Replication factor A protein 3 and a nanobody: which interface changes help

The target is replication factor A protein 3 from Gigasporaceae, a family of fungi: MSSENPRSPRINSALRAKYRGETVRLIGKVLEASSKTAKLEASDKGQVQVVLKPGLDEPLNPESYIEVIGRVNDDLSIKEYNHLAIRDPFDLEAYDLAVQLWQRYPNIF
The starting nanobody, with residues counted straight along the chain, is: QVQLVESGGGLVQPGRSLRLSCAASGYTISDSIAAWYRQAPGKQRELVASISSKGNSIYADSVKGRFTISRDNGKNTVYLQMNSLKPEDTAVYYCNVNFGQYWGQGTQVTVSS

Folding the sequences together gives this model.
Amino acid sequence: MSSENPRSPRINSALRAKYRGETVRLIGKVLEASSKTAKLEASDKGQVQVVLKPGLDEPLNPESYIEVIGRVNDDLSIKEYNHLAIRDPFDLEAYDLAVQLWQRYPNIF
Amino acid sequence: QVQLVESGGGLVQPGRSLRLSCAASGYTISDSIAAWYRQAPGKQRELVASISSKGNSIYADSVKGRFTISRDNGKNTVYLQMNSLKPEDTAVYYCNVNFGQYWGQGTQVTVSS
């Protein structure tokens, strides 16, 4: 079950530059992962490097979908604070349309 | 097991109104964002309206002032009231819950003389 957090904007890969140093939410498909990092395909098809928090209890499976909550680093990687697994098929293209519209109406959540 | 079922589409004349309904089963929508998307022939799918779990709504510019999204959590249902319909509103309308995760089958709206 997803939750809403009005202080963490939902972004795609292109929006990371706007949010350097801020905490964001980003959904993507796991392309590859290790114990320390993951590479995601975001909703606009850009690749995003994620620095995973230590002590991950569940392995990240390639081709699965996750929502990452984390801080955007200066190099545009995201330092993970937390992530949520998305178990059912997920339509990233539809999500990106929502991200684009939501950017025009901040603080709606 | 999750199902979203849209209803209320049809053929109407310009200037008339329709109300779309999206009834959910197998999933409780009260904590989720709900939305309506549409896709016309030969066009890209577009987000028409979304409504947060707190009831805050946003609209595409093309429908603002004419369409209203709402939800009835007691009936586990999302609505789209479409007023002052135009031929440009002709499309298949899709209900969506939880940011693109759960989809209905679509309902056709045709606005034509």
Every structure described here, and every rise, fall or standstill in the results, is a computed estimate and not a laboratory measurement.

The first step is Q101R, in CDR3 of the binder. The modelled interface deteriorates plainly, and the starting nanobody remains the best design so far. Q101 rests against the target's F90. R101 only grazes D88, P89 and F90, and neighbouring F99 of the binder loses its own contact with F90. The longer, charged arginine probably settles less well against this aromatic residue than glutamine does.

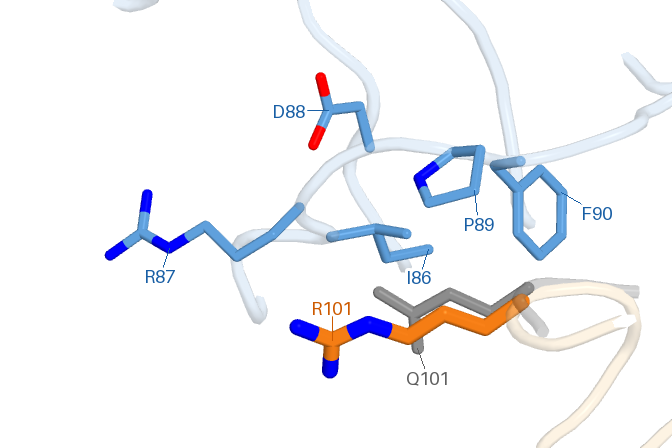
Close-up of Q101R, with the old side chain in gray, the new one in orange and target residues I86, R87, D88, P89 and F90 in blue. Here and below, any dashes link polar atoms that lie close in one sampled model; the text goes by what most predictions agree on, which may be fewer bonds.

The next step joins two swaps, S52F in CDR2 and G100D in CDR3. The result is a large predicted loss, so neither is kept. In the best design so far, S52 lies against the target's F109 and G100 lightly touches F90 and D91. With both swaps in place, the model finds no placement it can trust. Glycine has no side chain, so there may be little room for one beside D91, and the added one is also negatively charged; still, the two swaps are not separated here.

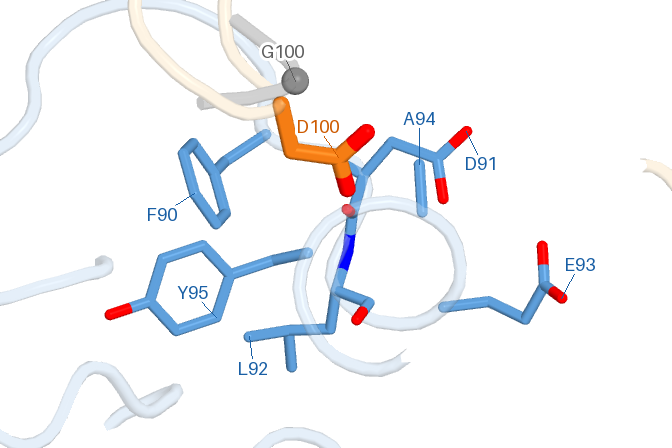
Close-up of G100D, laid onto the earlier design's pose, near target residues F90, D91, E93, A94 and Y95.

I33R in CDR1 comes together with S53V in CDR2. By the score the pair is plainly inferior to the best design so far, which stays unchanged. I33 sits against the target's W102 and F109; R33 keeps W102 but gives up F109. Residue 53 has no lasting contact before or after, while the binder's N56 loses its hydrogen bond to the backbone of I108. A likely cost is placing a charged side chain where a nonpolar one sat between aromatic residues.

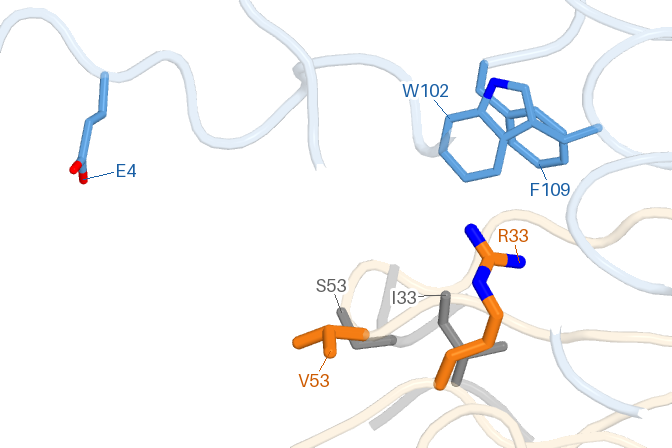
Close-up of I33R and S53V, with target residues E4, W102 and F109.

I58Y changes one CDR2 residue. The variant is predicted to bind far more weakly than the best design so far and is dropped. I58 is nestled among L101, W102, Y105 and I108 of the target, a largely nonpolar setting. For Y58 the model gives no reliable placement. Tyrosine is larger and carries a polar hydroxyl, so it may not fit the space that isoleucine fills.

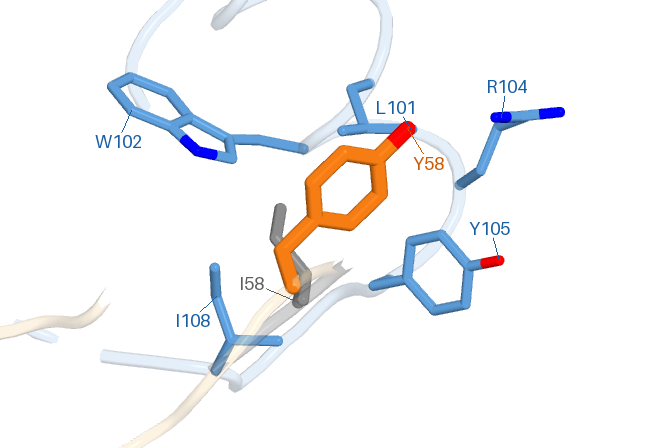
Close-up of I58Y, laid onto the earlier design's pose, with target residues L101, W102, R104, Y105 and I108.

D31N in CDR1 and S52V in CDR2 are made together. Predicted affinity decreases sharply, and the best design so far is still the starting one. D31 has no lasting contact with the target, while S52 touches F109. The new pair yields no dependable pose. These contacts don't explain so large a drop, since valine could in principle also rest on F109, and the step can't say which swap matters.

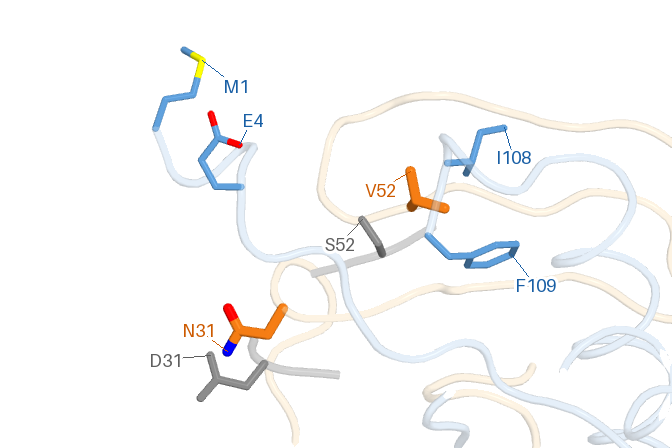
Close-up of S52V and D31N, with target residues M1, E4, I108 and F109.

I33V in CDR1 is paired with S57A in CDR2. This brings a plain predicted gain, and both swaps are carried forward in a new best design so far. I33 touches W102 and F109 of the target; V33 is modelled against F109 alone. S57 has no lasting contact, and A57 just brushes I108. The contacts don't account for the improvement, though valine does keep the position nonpolar. Credit belongs to the pair.

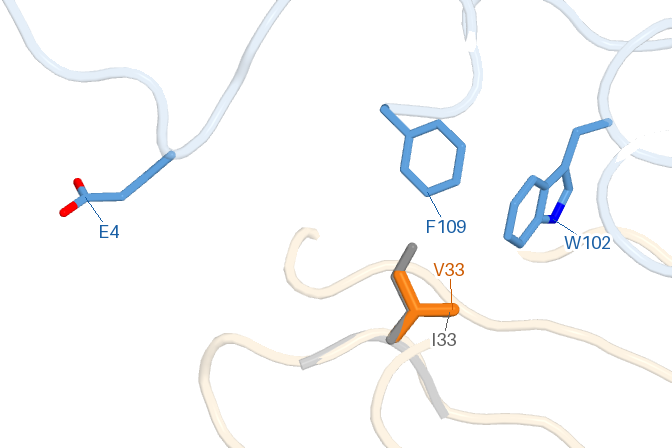
Close-up of I33V, with target residues E4, W102 and F109.

N56F in CDR2 and G100R in CDR3 are tried on that design. The modelled interface deteriorates greatly, and both are discarded. N56 hydrogen-bonds to the backbone of the target's I108 and rests on the same residue; G100 only skims F90 and D91. Neither new side chain gets a trustworthy position. Arginine's charge is opposite to that of D91, yet this doesn't rescue the pair, which fits the idea that position 100 has little room for any side chain.

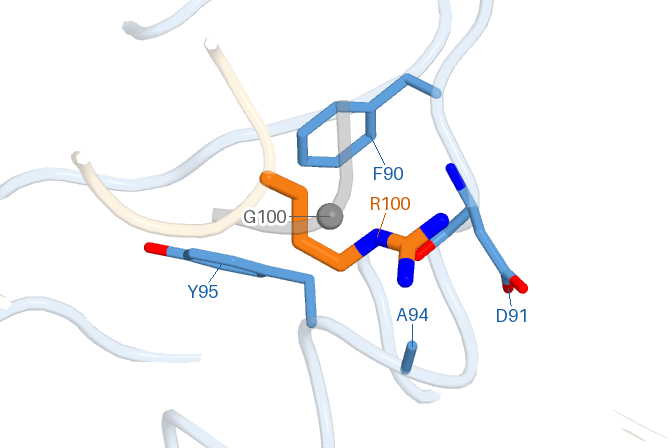
Close-up of G100R, with target residues F90, D91, A94 and Y95.

N98G removes a side chain from CDR3. The score is about level with the best design so far, so the swap is not carried forward. N98 merely grazes the target's F90, and G98 has no lasting contact at all. The binder's R45 also loses its salt bridge with E93 in this model. A side chain that touches so little probably contributes little.

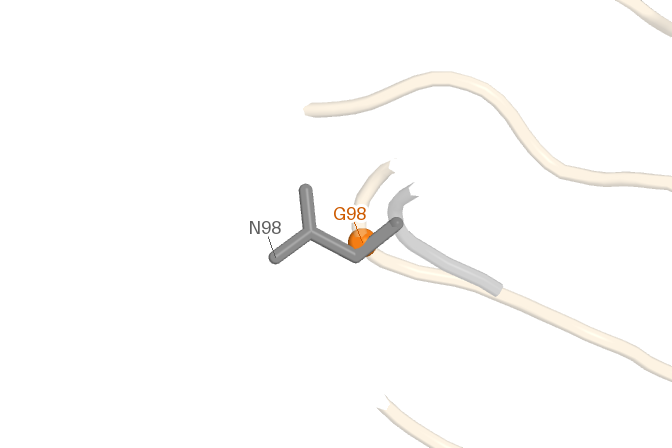
Close-up of N98G, where no target residue is close enough to be drawn.

I58Y in CDR2 is combined with G100L in CDR3. The double variant is far inferior by the score, and the best design so far stands. I58 gives up its place among L101, W102, Y105 and I108, and G100 its light touch on F90 and D91, with no confident placement in return. I58Y also fails when made alone on the starting nanobody, so the larger, more polar tyrosine is a likely contributor, but G100L can't be judged separately.

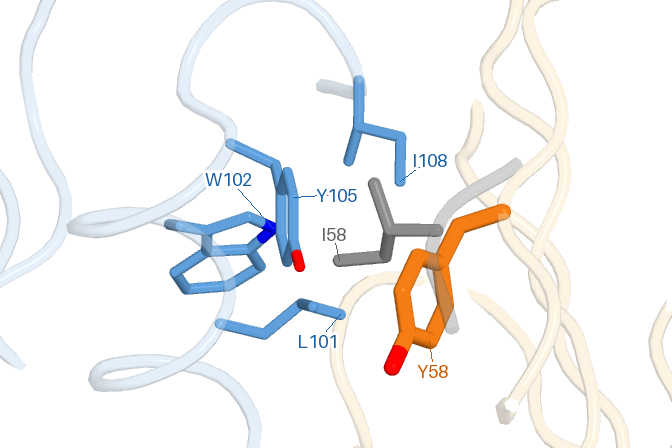
Close-up of I58Y, with target residues L101, W102, Y105 and I108.

F99S is a single swap in CDR3. Predicted affinity falls by a large margin compared with the best design so far, and F99 is retained. That phenylalanine lies against R10, Y95, W102 and F109 of the target. The model can't place S99 with any assurance. Serine is small and polar, so it probably can't replace the nonpolar surface that phenylalanine offers these residues.

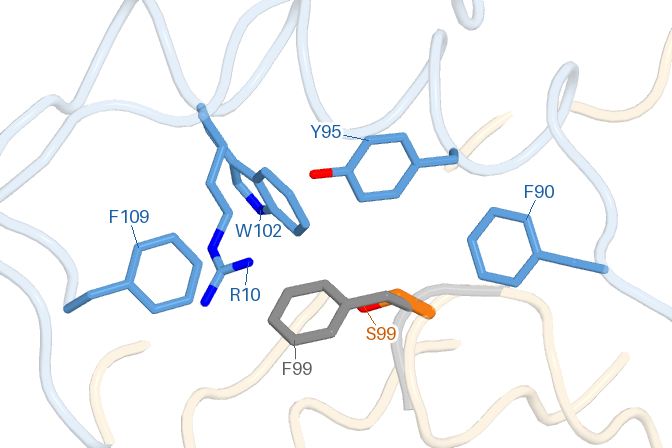
Close-up of F99S, laid onto the earlier design's pose, with target residues R10, F90, Y95, W102 and F109.

V33H in CDR1 is made with G100L in CDR3. The pair is predicted to bind much more weakly, and neither swap enters the best design so far. V33 sits on the target's F109, and G100 barely reaches F90 and D91; the variant has no reliable pose. Histidine is bulkier and more polar than valine, which may suit this nonpolar spot poorly, but leucine at 100 could equally be to blame.

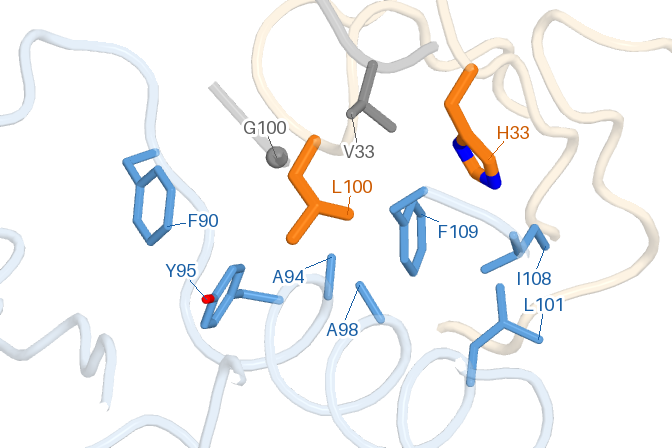
Close-up of G100L and V33H, with target residues F90, A94, Y95, A98, L101, I108 and F109.

N56F and A57T are neighbouring CDR2 swaps made together. The modelled interface improves plainly, and both are carried forward. N56 loses its hydrogen bond to the backbone of I108, but F56 still rests on that residue. T57 has no lasting contact where A57 had a faint one. Nearby, the binder's I58 trades I108 for R104, and K64 loses a hydrogen bond to Y105. The nonpolar fit of phenylalanine on isoleucine may make up for the lost bond, though T57 may share the credit.

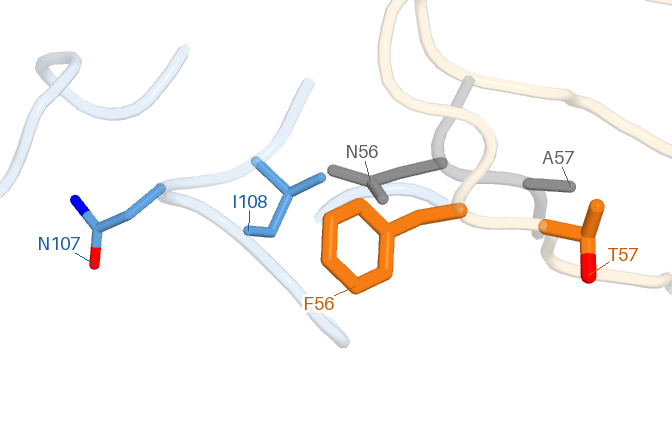
Close-up of N56F and A57T, with target residues N107 and I108.

Q101W is a lone change in CDR3. It causes a large predicted loss against the best design so far, so Q101 stays. In this design the Q101 side chain hydrogen-bonds to the backbone of the target's R87 and P89 and lies on R87 and F90. W101 has no dependable placement. Tryptophan is much bulkier and probably can't take over the compact, polar role of glutamine.

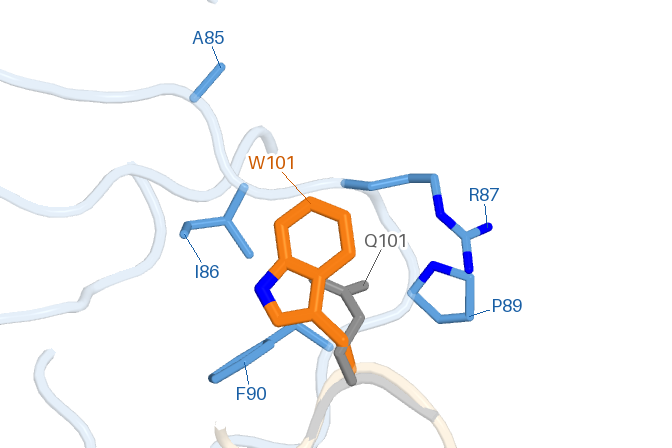
Close-up of Q101W, laid onto the earlier design's pose, with target residues A85, I86, R87, P89 and F90.

V33M in CDR1 is paired with Q101Y in CDR3. Together they are far inferior by the score, and both are rejected. The binder shifts on the target. V33 has W102 and F109 as neighbours, and M33 only F109. Y101 reaches I27, I86 and Y95 and hydrogen-bonds to E67, but Q101's bonds to the backbone of R87 and P89 disappear. Elsewhere, Y37 loses A94 and R45 loses its salt bridge with D91, while R45 gains L97, I58 gains I108 and F99 gains F109. The new contacts seem not to repay the lost polar ones.

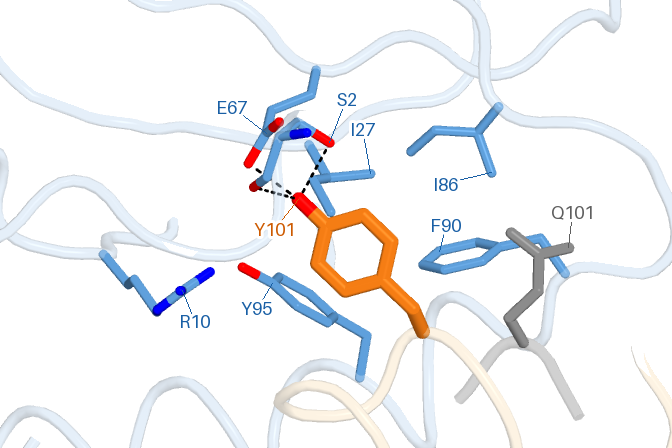
Close-up of Q101Y, with target residues S2, R10, I27, E67, I86, F90 and Y95.

S52T in CDR2 and Q101I in CDR3 form the next pair. Predicted affinity decreases greatly, leaving the best design so far as it was. T52 stays on the target's F109, as S52 did. I101 rests on I27, F90 and Y95, but its side chain can't form the hydrogen bonds that Q101 makes to the backbone of R87 and P89. The pose moves here as well: Y37 switches its hydrogen bond from the backbone of A94 to that of L97, R45 exchanges its D91 salt bridge for contact with L97, and Y102 reaches D88. Losing polar anchors is a plausible cause, without isolating either swap.

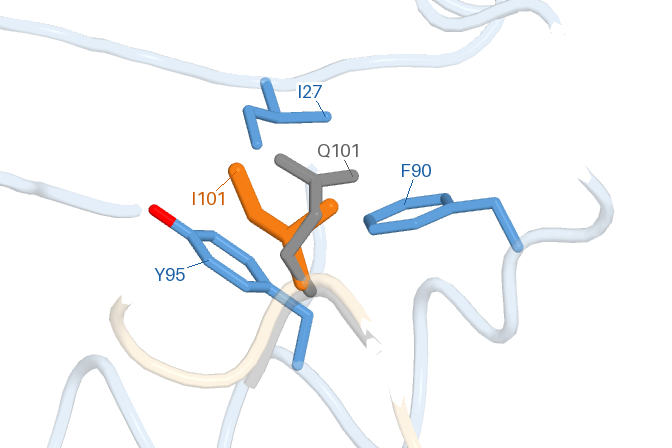
Close-up of Q101I, with the old binder laid onto the new pose, and target residues I27, F90 and Y95.

F99L exchanges one nonpolar CDR3 side chain for another. The variant is predicted to bind more tightly, a plain gain, and the swap is kept. L99 touches the same target residues as F99, namely R10, F90, Y95 and W102, and the binder's S50 adds a contact with F109. Leucine is smaller but still nonpolar, so it may fill this spot with less crowding; the contact list alone doesn't prove it.

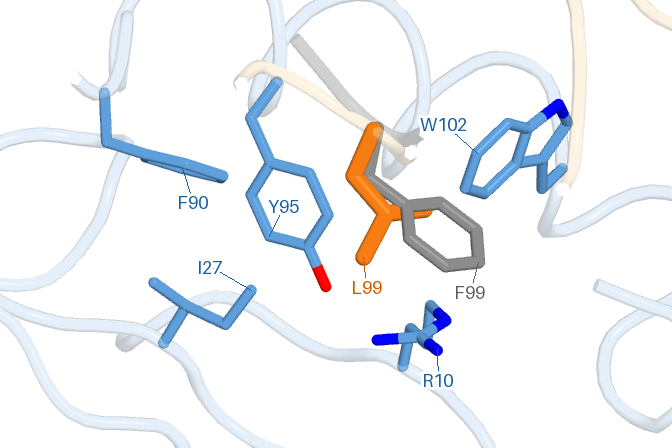
Close-up of F99L, with target residues R10, I27, F90, Y95 and W102.

The overall best design therefore carries I33V, N56F, S57T and F99L, and its predicted improvement over the starting nanobody is large: QVQLVESGGGLVQPGRSLRLSCAASGYTISDSVAAWYRQAPGKQRELVASISSKGFTIYADSVKGRFTISRDNGKNTVYLQMNSLKPEDTAVYYCNVNLGQYWGQGTQVTVSS

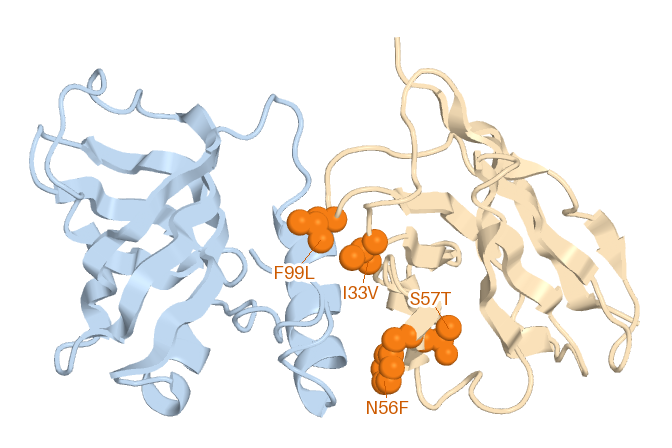
The whole final complex, with the target in pale blue, the binder in pale orange and the side chains that differ from the start as orange spheres.

For this target, the predictions favor a nonpolar core ringed by polar anchors. At the core, binder position 99 wants a nonpolar side chain against R10, F90, Y95 and W102: leucine scores above phenylalanine, and serine fails. Position 58 favors isoleucine among L101, W102, R104, Y105 and F109, and tyrosine is best avoided. Position 33 appears to suit a small nonpolar residue such as valine near W102 and F109; arginine, histidine and methionine all appear in losing pairs, so their own effects remain uncertain. Phenylalanine at 56 looks favorable against I108, but only alongside threonine at 57.

Around that core, Q101 is worth keeping for its hydrogen bonding to the target's backbone and its contact with F90. Arginine and tryptophan each lose there as single swaps, and tyrosine and isoleucine lose in pairs. G100 is best left as glycine: aspartate, arginine and leucine all occur in failed pairs, and in the final model its backbone bonds with that of D91. S52 is also the cautious choice beside F109, although its replacements were never tested alone. N98 seems to matter little.

The framework contributes too. In the final model R45 and D61 form salt bridges with the target's D91 and R104, Y37 hydrogen-bonds to the backbone of A94, and L47 lies against L97, A98 and L101. These positions were not varied, so the predictions favor preserving them without showing how much each one matters.